Biochemist: The target is a bacterial Roadblock/LAMTOR2 domain-containing protein, or possibly one domain of it, and the design is a 65-residue minibinder.

Target sequence: MALFLNEKVYGVLKEDLHDFLDNSEANAVMLCDRGGNIIVHNGDSVNESADLISALVAGAFAATKELAAVLGEEEFTAIFHQGQNTSIFISAVGEEVLLLALFDYNTTAGLVKMYALNTINKIRGVFTDVEINSPDMKSDDPTASFVISKGPIFKEGD

Starting binder sequence: MEEYKKKMEELIEKSKGDEELNKQLKAMYEVFKEFIEDGESDEDLRELADYFFDAFEEFEEKRNQ

Folding the sequences together gives this model.
Amino acid sequence: MALFLNEKVYGVLKEDLHDFLDNSEANAVMLCDRGGNIIVHNGDSVNESADLISALVAGAFAATKELAAVLGEEEFTAIFHQGQNTSIFISAVGEEVLLLALFDYNTTAGLVKMYALNTINKIRGVFTDVEINSPDMKSDDPTASFVISKGPIFKEGD
Amino acid sequence: MEEYKKKMEELIEKSKGDEELNKQLKAMYEVFKEFIEDGESDEDLRELADYFFDAFEEFEEKRNQ
């Protein structure tokens, strides 16, 4: 299943992630699919390692789904890892997307989590519209004359 | 929810002598109110309230040390 983003949708998502960084004081934020492919990112700390970070995050989230099954939960919706220098918050955005945020001691986990939930609430509808517009290869719908297909969204150099 | 709102407003009033804390608490309270207006579940609202109170205590502990 592929997510198709046009430039308008990409711009809206990037602006919402920018607002998240400003409000939460996190260092970086990214949206990726459950396979670890980056959709959109913002902030300085996801530069040259972004693809590896997203892949590891997706794997970690999948592992916690297995843990949830053992405990009788359907899915844990979020993961928080506290590091010496950097902390990571990861949360589901619907069924197909993850939001992850990187932050340090200049903010608190509470503030990051609050603005992450707020941001997820704002952007959830974007991904619902994409699914409604049918990425399942029924692309001959005359009312949807264009499907703007861009490759995976990468930072500069991909 | 009434108890949480009252406590949040109380802490915001107490924080008026600390510009940075006051600004952050006001911002967090606006997020909480937005969730109420959006009709979010009581469980989500309680979770947000806990985040507010935890952030306040963390901030206060840093200041007092």

Where is the site?

Structural biologist: It runs along the target's helical stretch from A109 to R124, and includes the preceding loop and a patch around N23 and E25. All structures and outcomes here are computed, and none is measured. The starting binder has no reliable predicted placement.

Biochemist: The first candidate has A to H at position 27 and E to G at position 34. What are they likely to do to binding?

Structural biologist: Likely enhance it, so this becomes the running best. Both lie in the binder's second helix. H27 rests against target N23 and Y115 and hydrogen-bonds to Y115, which alanine's side chain cannot do. G34 makes no lasting contact. The histidine offers a plausible explanation, but neither mutation is tested alone.

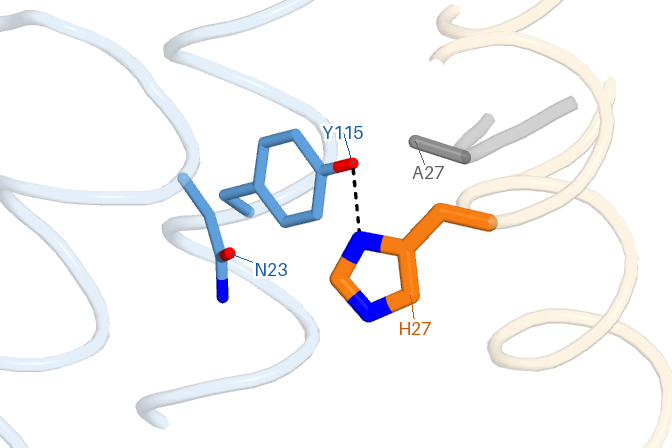
A to H at position 27 near target N23 and Y115, with the old side chain gray, the new one orange and target residues blue. Dashes in these pictures mark polar contacts in a single prediction; a bond that most other predictions lack is treated as absent in the text.

Biochemist: After Q to K at position 24, does the binder attach better?

Structural biologist: Yes, far better in the prediction, and K24 is carried forward. In the second helix, glutamine only grazes target N23, E25, L111 and Y115. Lysine forms a salt bridge with E25 and lies against L111, apparently suiting an acid beside a hydrophobic patch. That seems to outweigh two lost contacts, binder H27 with target N23 and binder Y51 with target L117.

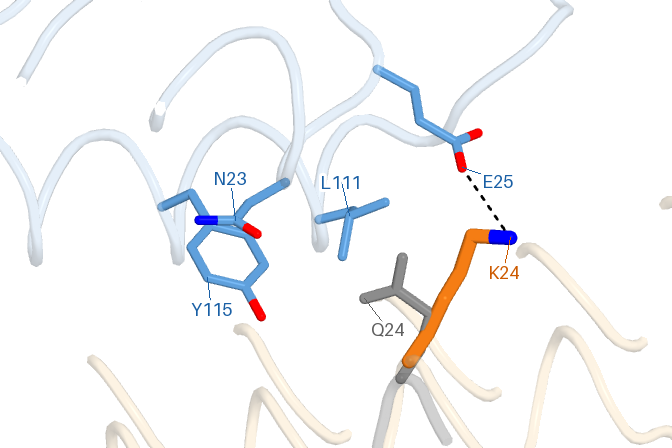
Q to K at position 24, with target N23, E25, L111 and Y115.

Biochemist: Any binding benefit from E to Q at position 58?

Structural biologist: None, it's a large predicted liability. From the third helix, E58 touches target T108 and A109 and hydrogen-bonds to the backbone of A109 and G110. Glutamine keeps only the T108 contact, though binder Y51 regains target L117. A carboxylate probably suits the exposed backbone NH groups at the start of a helix better than a neutral amide does.

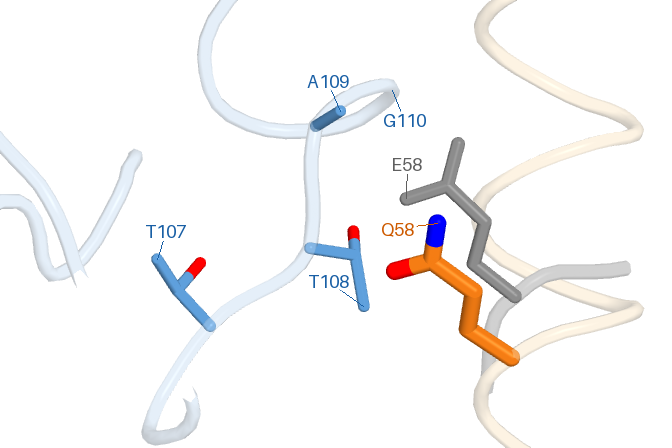
E to Q at position 58, with target T107, T108, A109 and G110.

Biochemist: What's Y to L at position 51 likely to do?

Structural biologist: Likely diminish binding sharply. The third-helix tyrosine lies against target K113 and M114, and with leucine the binder has no dependable placement. Hydrophobic character alone seems insufficient here.

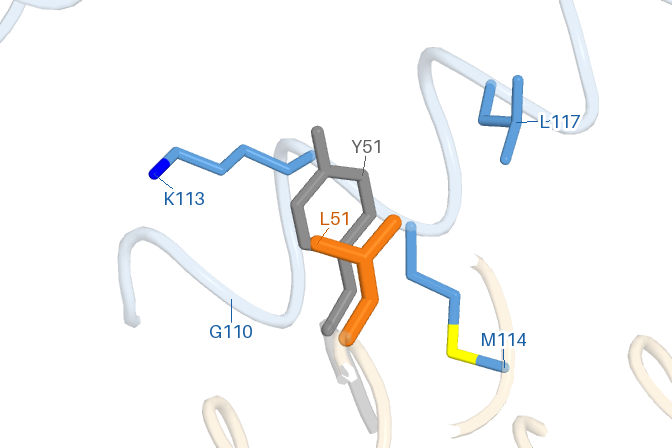
Y to L at position 51, with target G110, K113, M114 and L117.

Biochemist: Does it attach better with E to Q at position 20 and Y to R at position 51?

Structural biologist: No, it's predicted to attach far less well. Binder E20, in the second helix, sits near the like-charged target E25, so neutralizing it could help, while arginine could put a positive charge near target K113. The pose becomes uncertain, and I can't separate their effects.

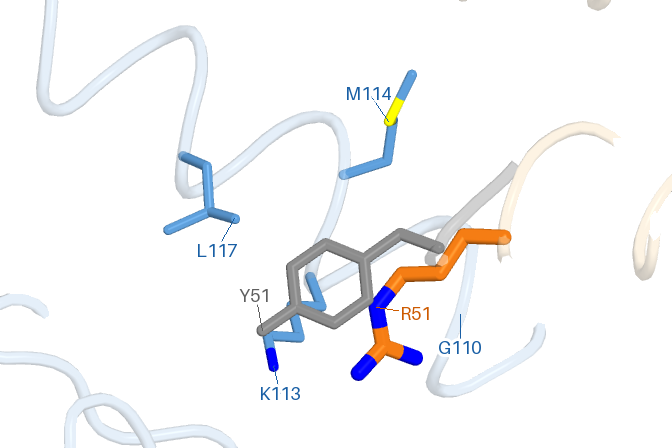
Y to R at position 51, with target G110, K113, M114 and L117.

Biochemist: Any benefit from F to Q at position 35, L to F at position 48 and F to V at position 52?

Structural biologist: None, the predicted loss is large. In the running best, second-helix F35 covers target L117, N118 and N121. From the third helix, L48 meets target M114 and L117, and F52 meets M114. Reshaping all three may disrupt this largely hydrophobic fit, but no trustworthy pose remains to show which matters.

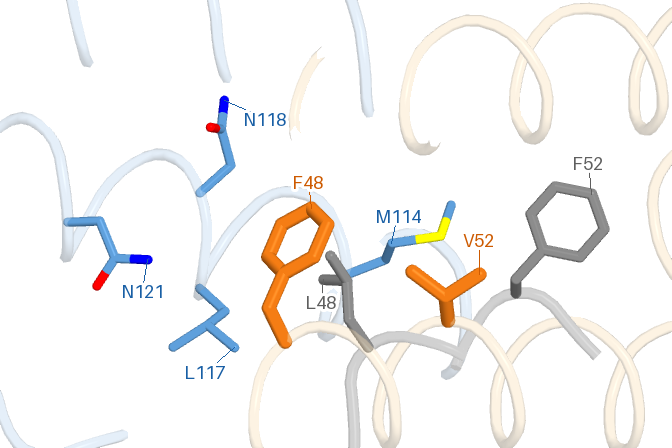
L to F at position 48 and F to V at position 52, with target M114, L117, N118 and N121.

Biochemist: What's the likely effect of Y to L at position 51 with A to G at position 55?

Structural biologist: Much weaker predicted binding, with no settled pose. Binder A55 fits against target G110 and L111. Glycine removes its methyl and can loosen the third helix, but L51 is already damaging alone, so glycine's share is unknown.

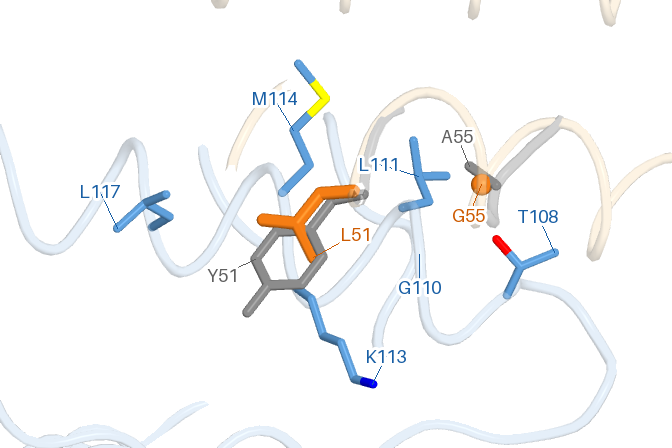
Y to L at position 51 and A to G at position 55, overlaid on the earlier pose, with target T108, G110, L111, K113, M114 and L117.

Biochemist: Is attachment better after E to A at position 40, Y to F at position 51 and F to M at position 59?

Structural biologist: No, it's predicted to be about as before, so the running best stays. Binder loop residue 40 loses its faint contact with target N121 and R124. F51 keeps target K113 and M114 and adds L117. In the third helix, F59 rests on target T108 and L111, whereas methionine only brushes T108. Binder F35 also loses target L117, and binder L48 loses target M114. Gains and losses may cancel.

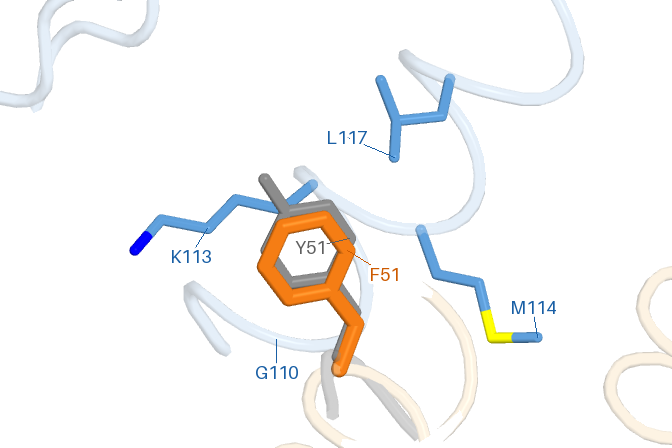
Y to F at position 51, with target G110, K113, M114 and L117.

Biochemist: Any benefit from M to F at position 28?

Structural biologist: None, it's a major liability in the prediction. M28, in the second helix, nestles among target L111, M114 and Y115, with its backbone hydrogen-bonded to Y115. Phenylalanine leaves the placement unresolved, perhaps because a rigid ring cannot follow a surface that flexible methionine fits.

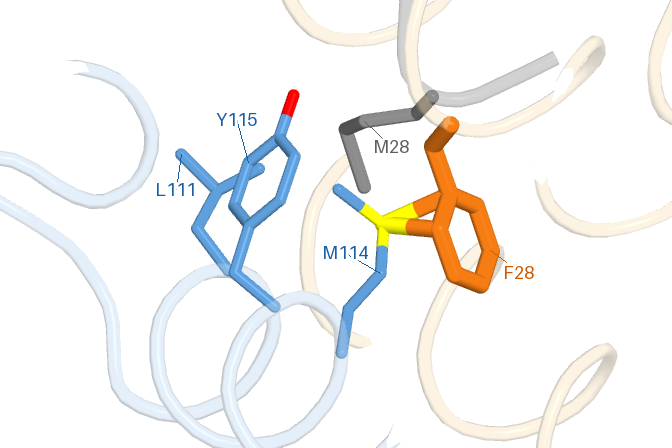
M to F at position 28, with target L111, M114 and Y115.

Biochemist: What's K to M at position 24 likely to do?

Structural biologist: Likely diminish binding greatly, and no reliable pose emerges. Methionine could still reach target L111 but cannot form the salt bridge with target E25. Since glutamine also fares much worse than lysine, the charge looks important.

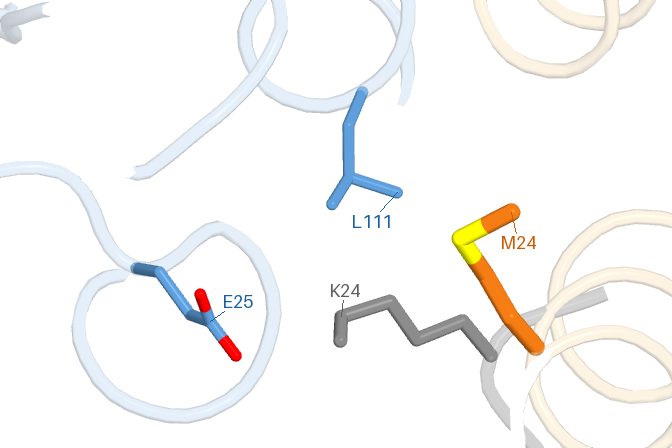
K to M at position 24, with target E25 and L111.

Biochemist: Does E to Q at position 40 improve attachment?

Structural biologist: No, the prediction is about the same, and it isn't kept. Both side chains just skim target N121 and R124, so this loop's charge seems to contribute little here.

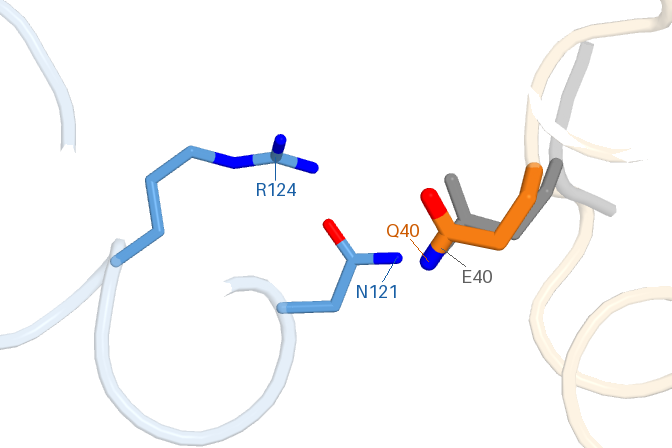
E to Q at position 40, with target N121 and R124.

Biochemist: Any benefit from Y to N at position 51?

Structural biologist: No predicted benefit or harm, so tyrosine stays. Asparagine still lies against target K113 and M114, which suggests a ring is not essential. The contacts don't explain why it is tolerated when similarly sized leucine is not.

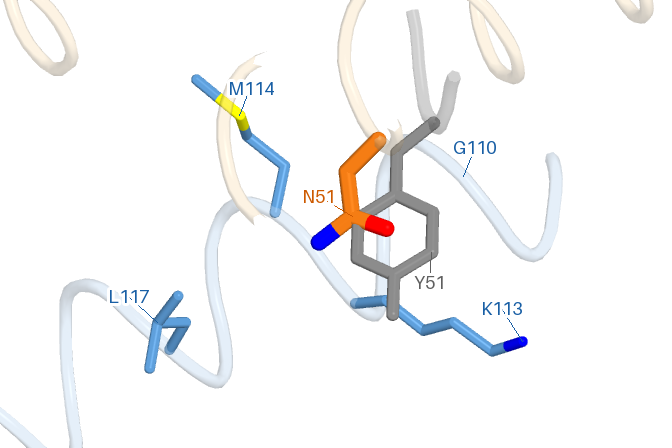
Y to N at position 51, with target G110, K113, M114 and L117.

Biochemist: What's A to S at position 55 likely to do?

Structural biologist: Likely weaken binding a great deal. The binder loses its defined placement. Alanine sits close against target G110 and L111, where an added hydroxyl may be crowded or buried without a partner.

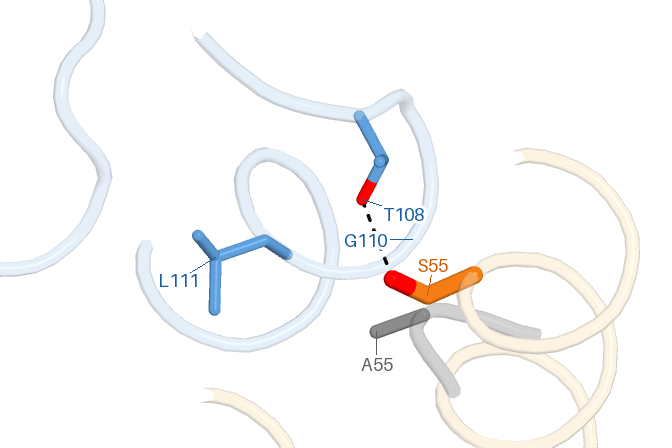
A to S at position 55, with target T108, G110 and L111.

Biochemist: Does it attach better with F to R at position 35, Y to F at position 51 and F to N at position 59?

Structural biologist: No, far less well in the prediction, with no convincing pose. Polar side chains replace the rings that meet target L117, N118 and N121 at one end and T108 and L111 at the other. F51 is tolerated in another combination, so I suspect the other two, without isolating either.

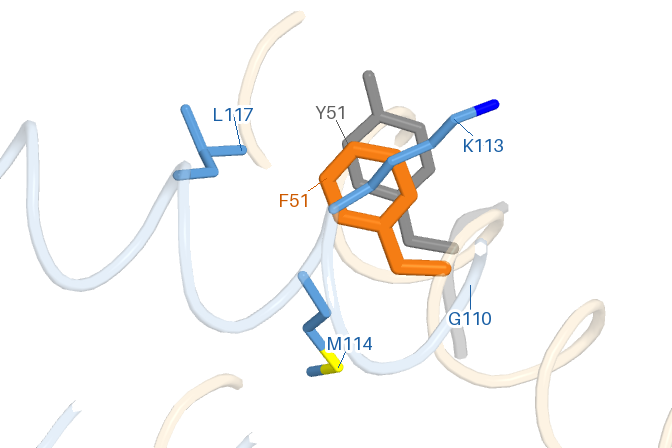
Y to F at position 51, overlaid on the earlier pose, with target G110, K113, M114 and L117.

Biochemist: Any benefit from E to D at position 20, F to H at position 35 and Y to F at position 51?

Structural biologist: Neither predicted benefit nor harm, and none is kept. The shorter D20 no longer stays near target E25. H35 gives up target L117 but hydrogen-bonds to N118 and N121 while resting on N121. F51 retains target K113 and M114. Histidine may be trading hydrophobic contact for polar bonds.

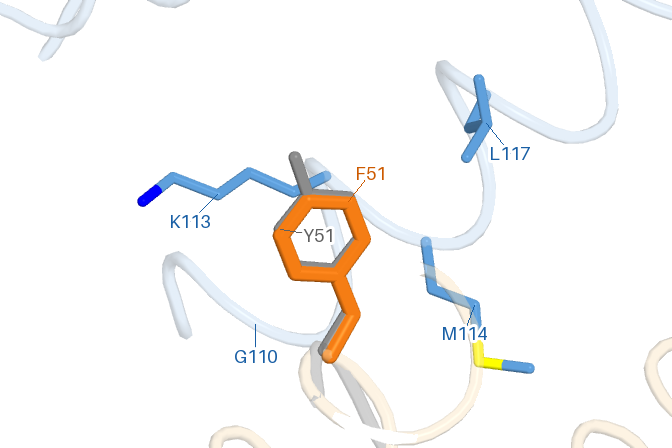
Y to F at position 51, with target G110, K113, M114 and L117.

Biochemist: What's L to I at position 45 likely to do?

Structural biologist: Likely enhance binding, giving a new running best. Neither side chain at this third-helix position makes steady contact with the target, so contacts don't explain it. The binder's own packing may change.

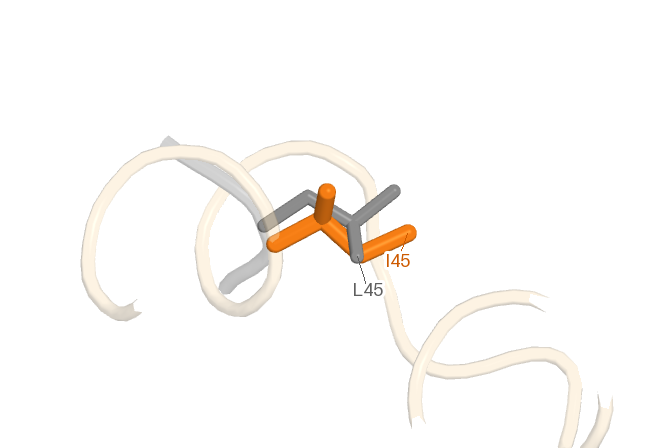
L to I at position 45, with no target residue close enough to draw.

Biochemist: Is attachment better after L to N at position 11, E to Q at position 47 and F to Y at position 56?

Structural biologist: Yes, it's predicted to be better, and all three are carried forward. Position 11, in the first helix, and position 56, in the third, make no consistent target contact before or after. Third-helix position 47 touches target L117 either way. A neutral amide may suit that leucine better than a charge, but no single mutation can take the credit.

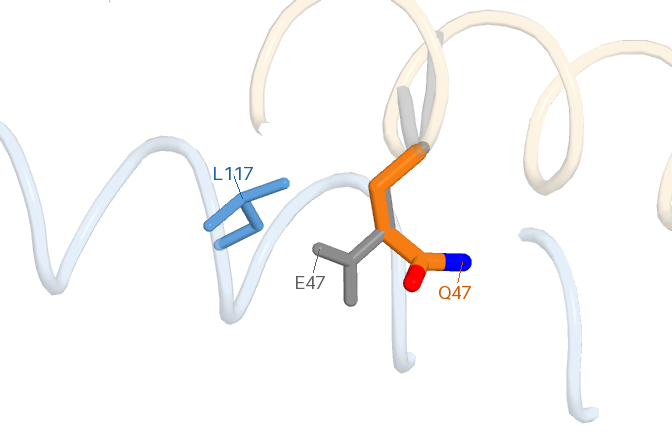
E to Q at position 47, with target L117.

Biochemist: Any benefit from F to N at position 59?

Structural biologist: None, it's a predicted liability. Asparagine replaces the ring's packing on target T108 with a hydrogen bond, while binder E58 loses its own bond to T108. Binder M28 loses target L111, and binder F35 loses target N118. Binder K24 gains contact with target L111 and backbone-mediated hydrogen bonds with N23 and Y115, which apparently don't compensate.

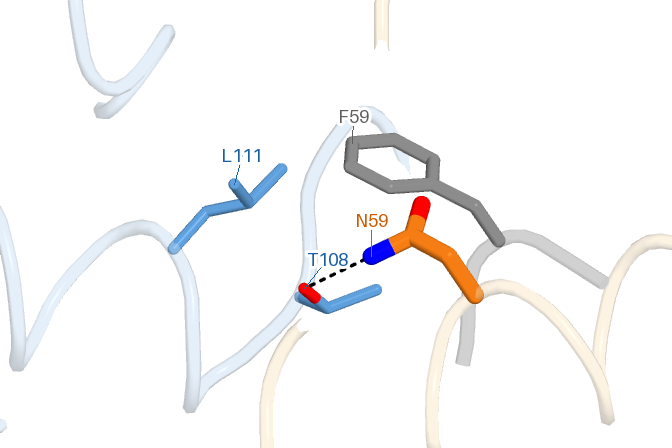
F to N at position 59, with target T108 and L111.

Biochemist: Which design is best overall?

Structural biologist: The one that adds N11, K24, H27, G34, I45, Q47 and Y56 to the starting binder. It has a confidently modelled interface and far better predicted binding than the start.

Final binder sequence: MEEYKKKMEENIEKSKGDEELNKKLKHMYEVFKGFIEDGESDEDIRQLADYFFDAYEEFEEKRNQ

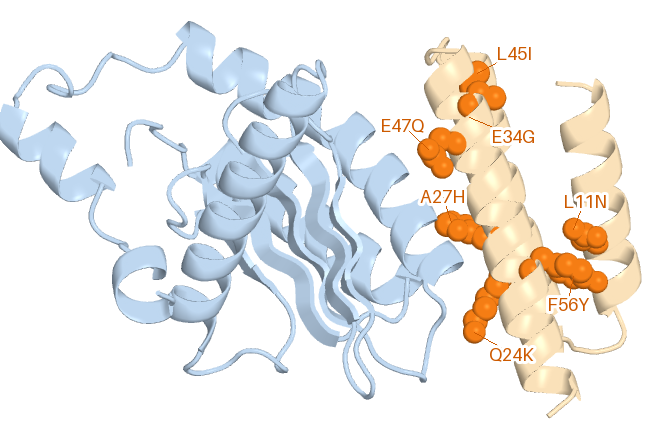
The final complex, with the target pale blue, the binder pale orange and side chains that differ from the start as orange spheres.

Biochemist: What does this target want from a binder?

Structural biologist: The predictions favor two helices covering target L111, M114, Y115 and L117. On the binder, that means flexible, hydrophobic M28, small, nonpolar A55 opposite target G110, and packing from L48 and F52, which are only tested together. Binder positions 35 and 59 do well with rings, and position 51 accepts tyrosine, asparagine or, in combinations, phenylalanine.

Around that core, they favor positive K24 facing target E25, acidic E58 at the backbone of target A109 and G110, and H27 bonding to target Y115. The final model also has binder E40 and D44 bonding to target N121, and binder K62 to the backbone of target Y105 and T107, though their value is unestablished.

The predictions argue against neutralizing binder position 24 or 58, and against phenylalanine at 28, leucine at 51, serine at 55 or asparagine at 59.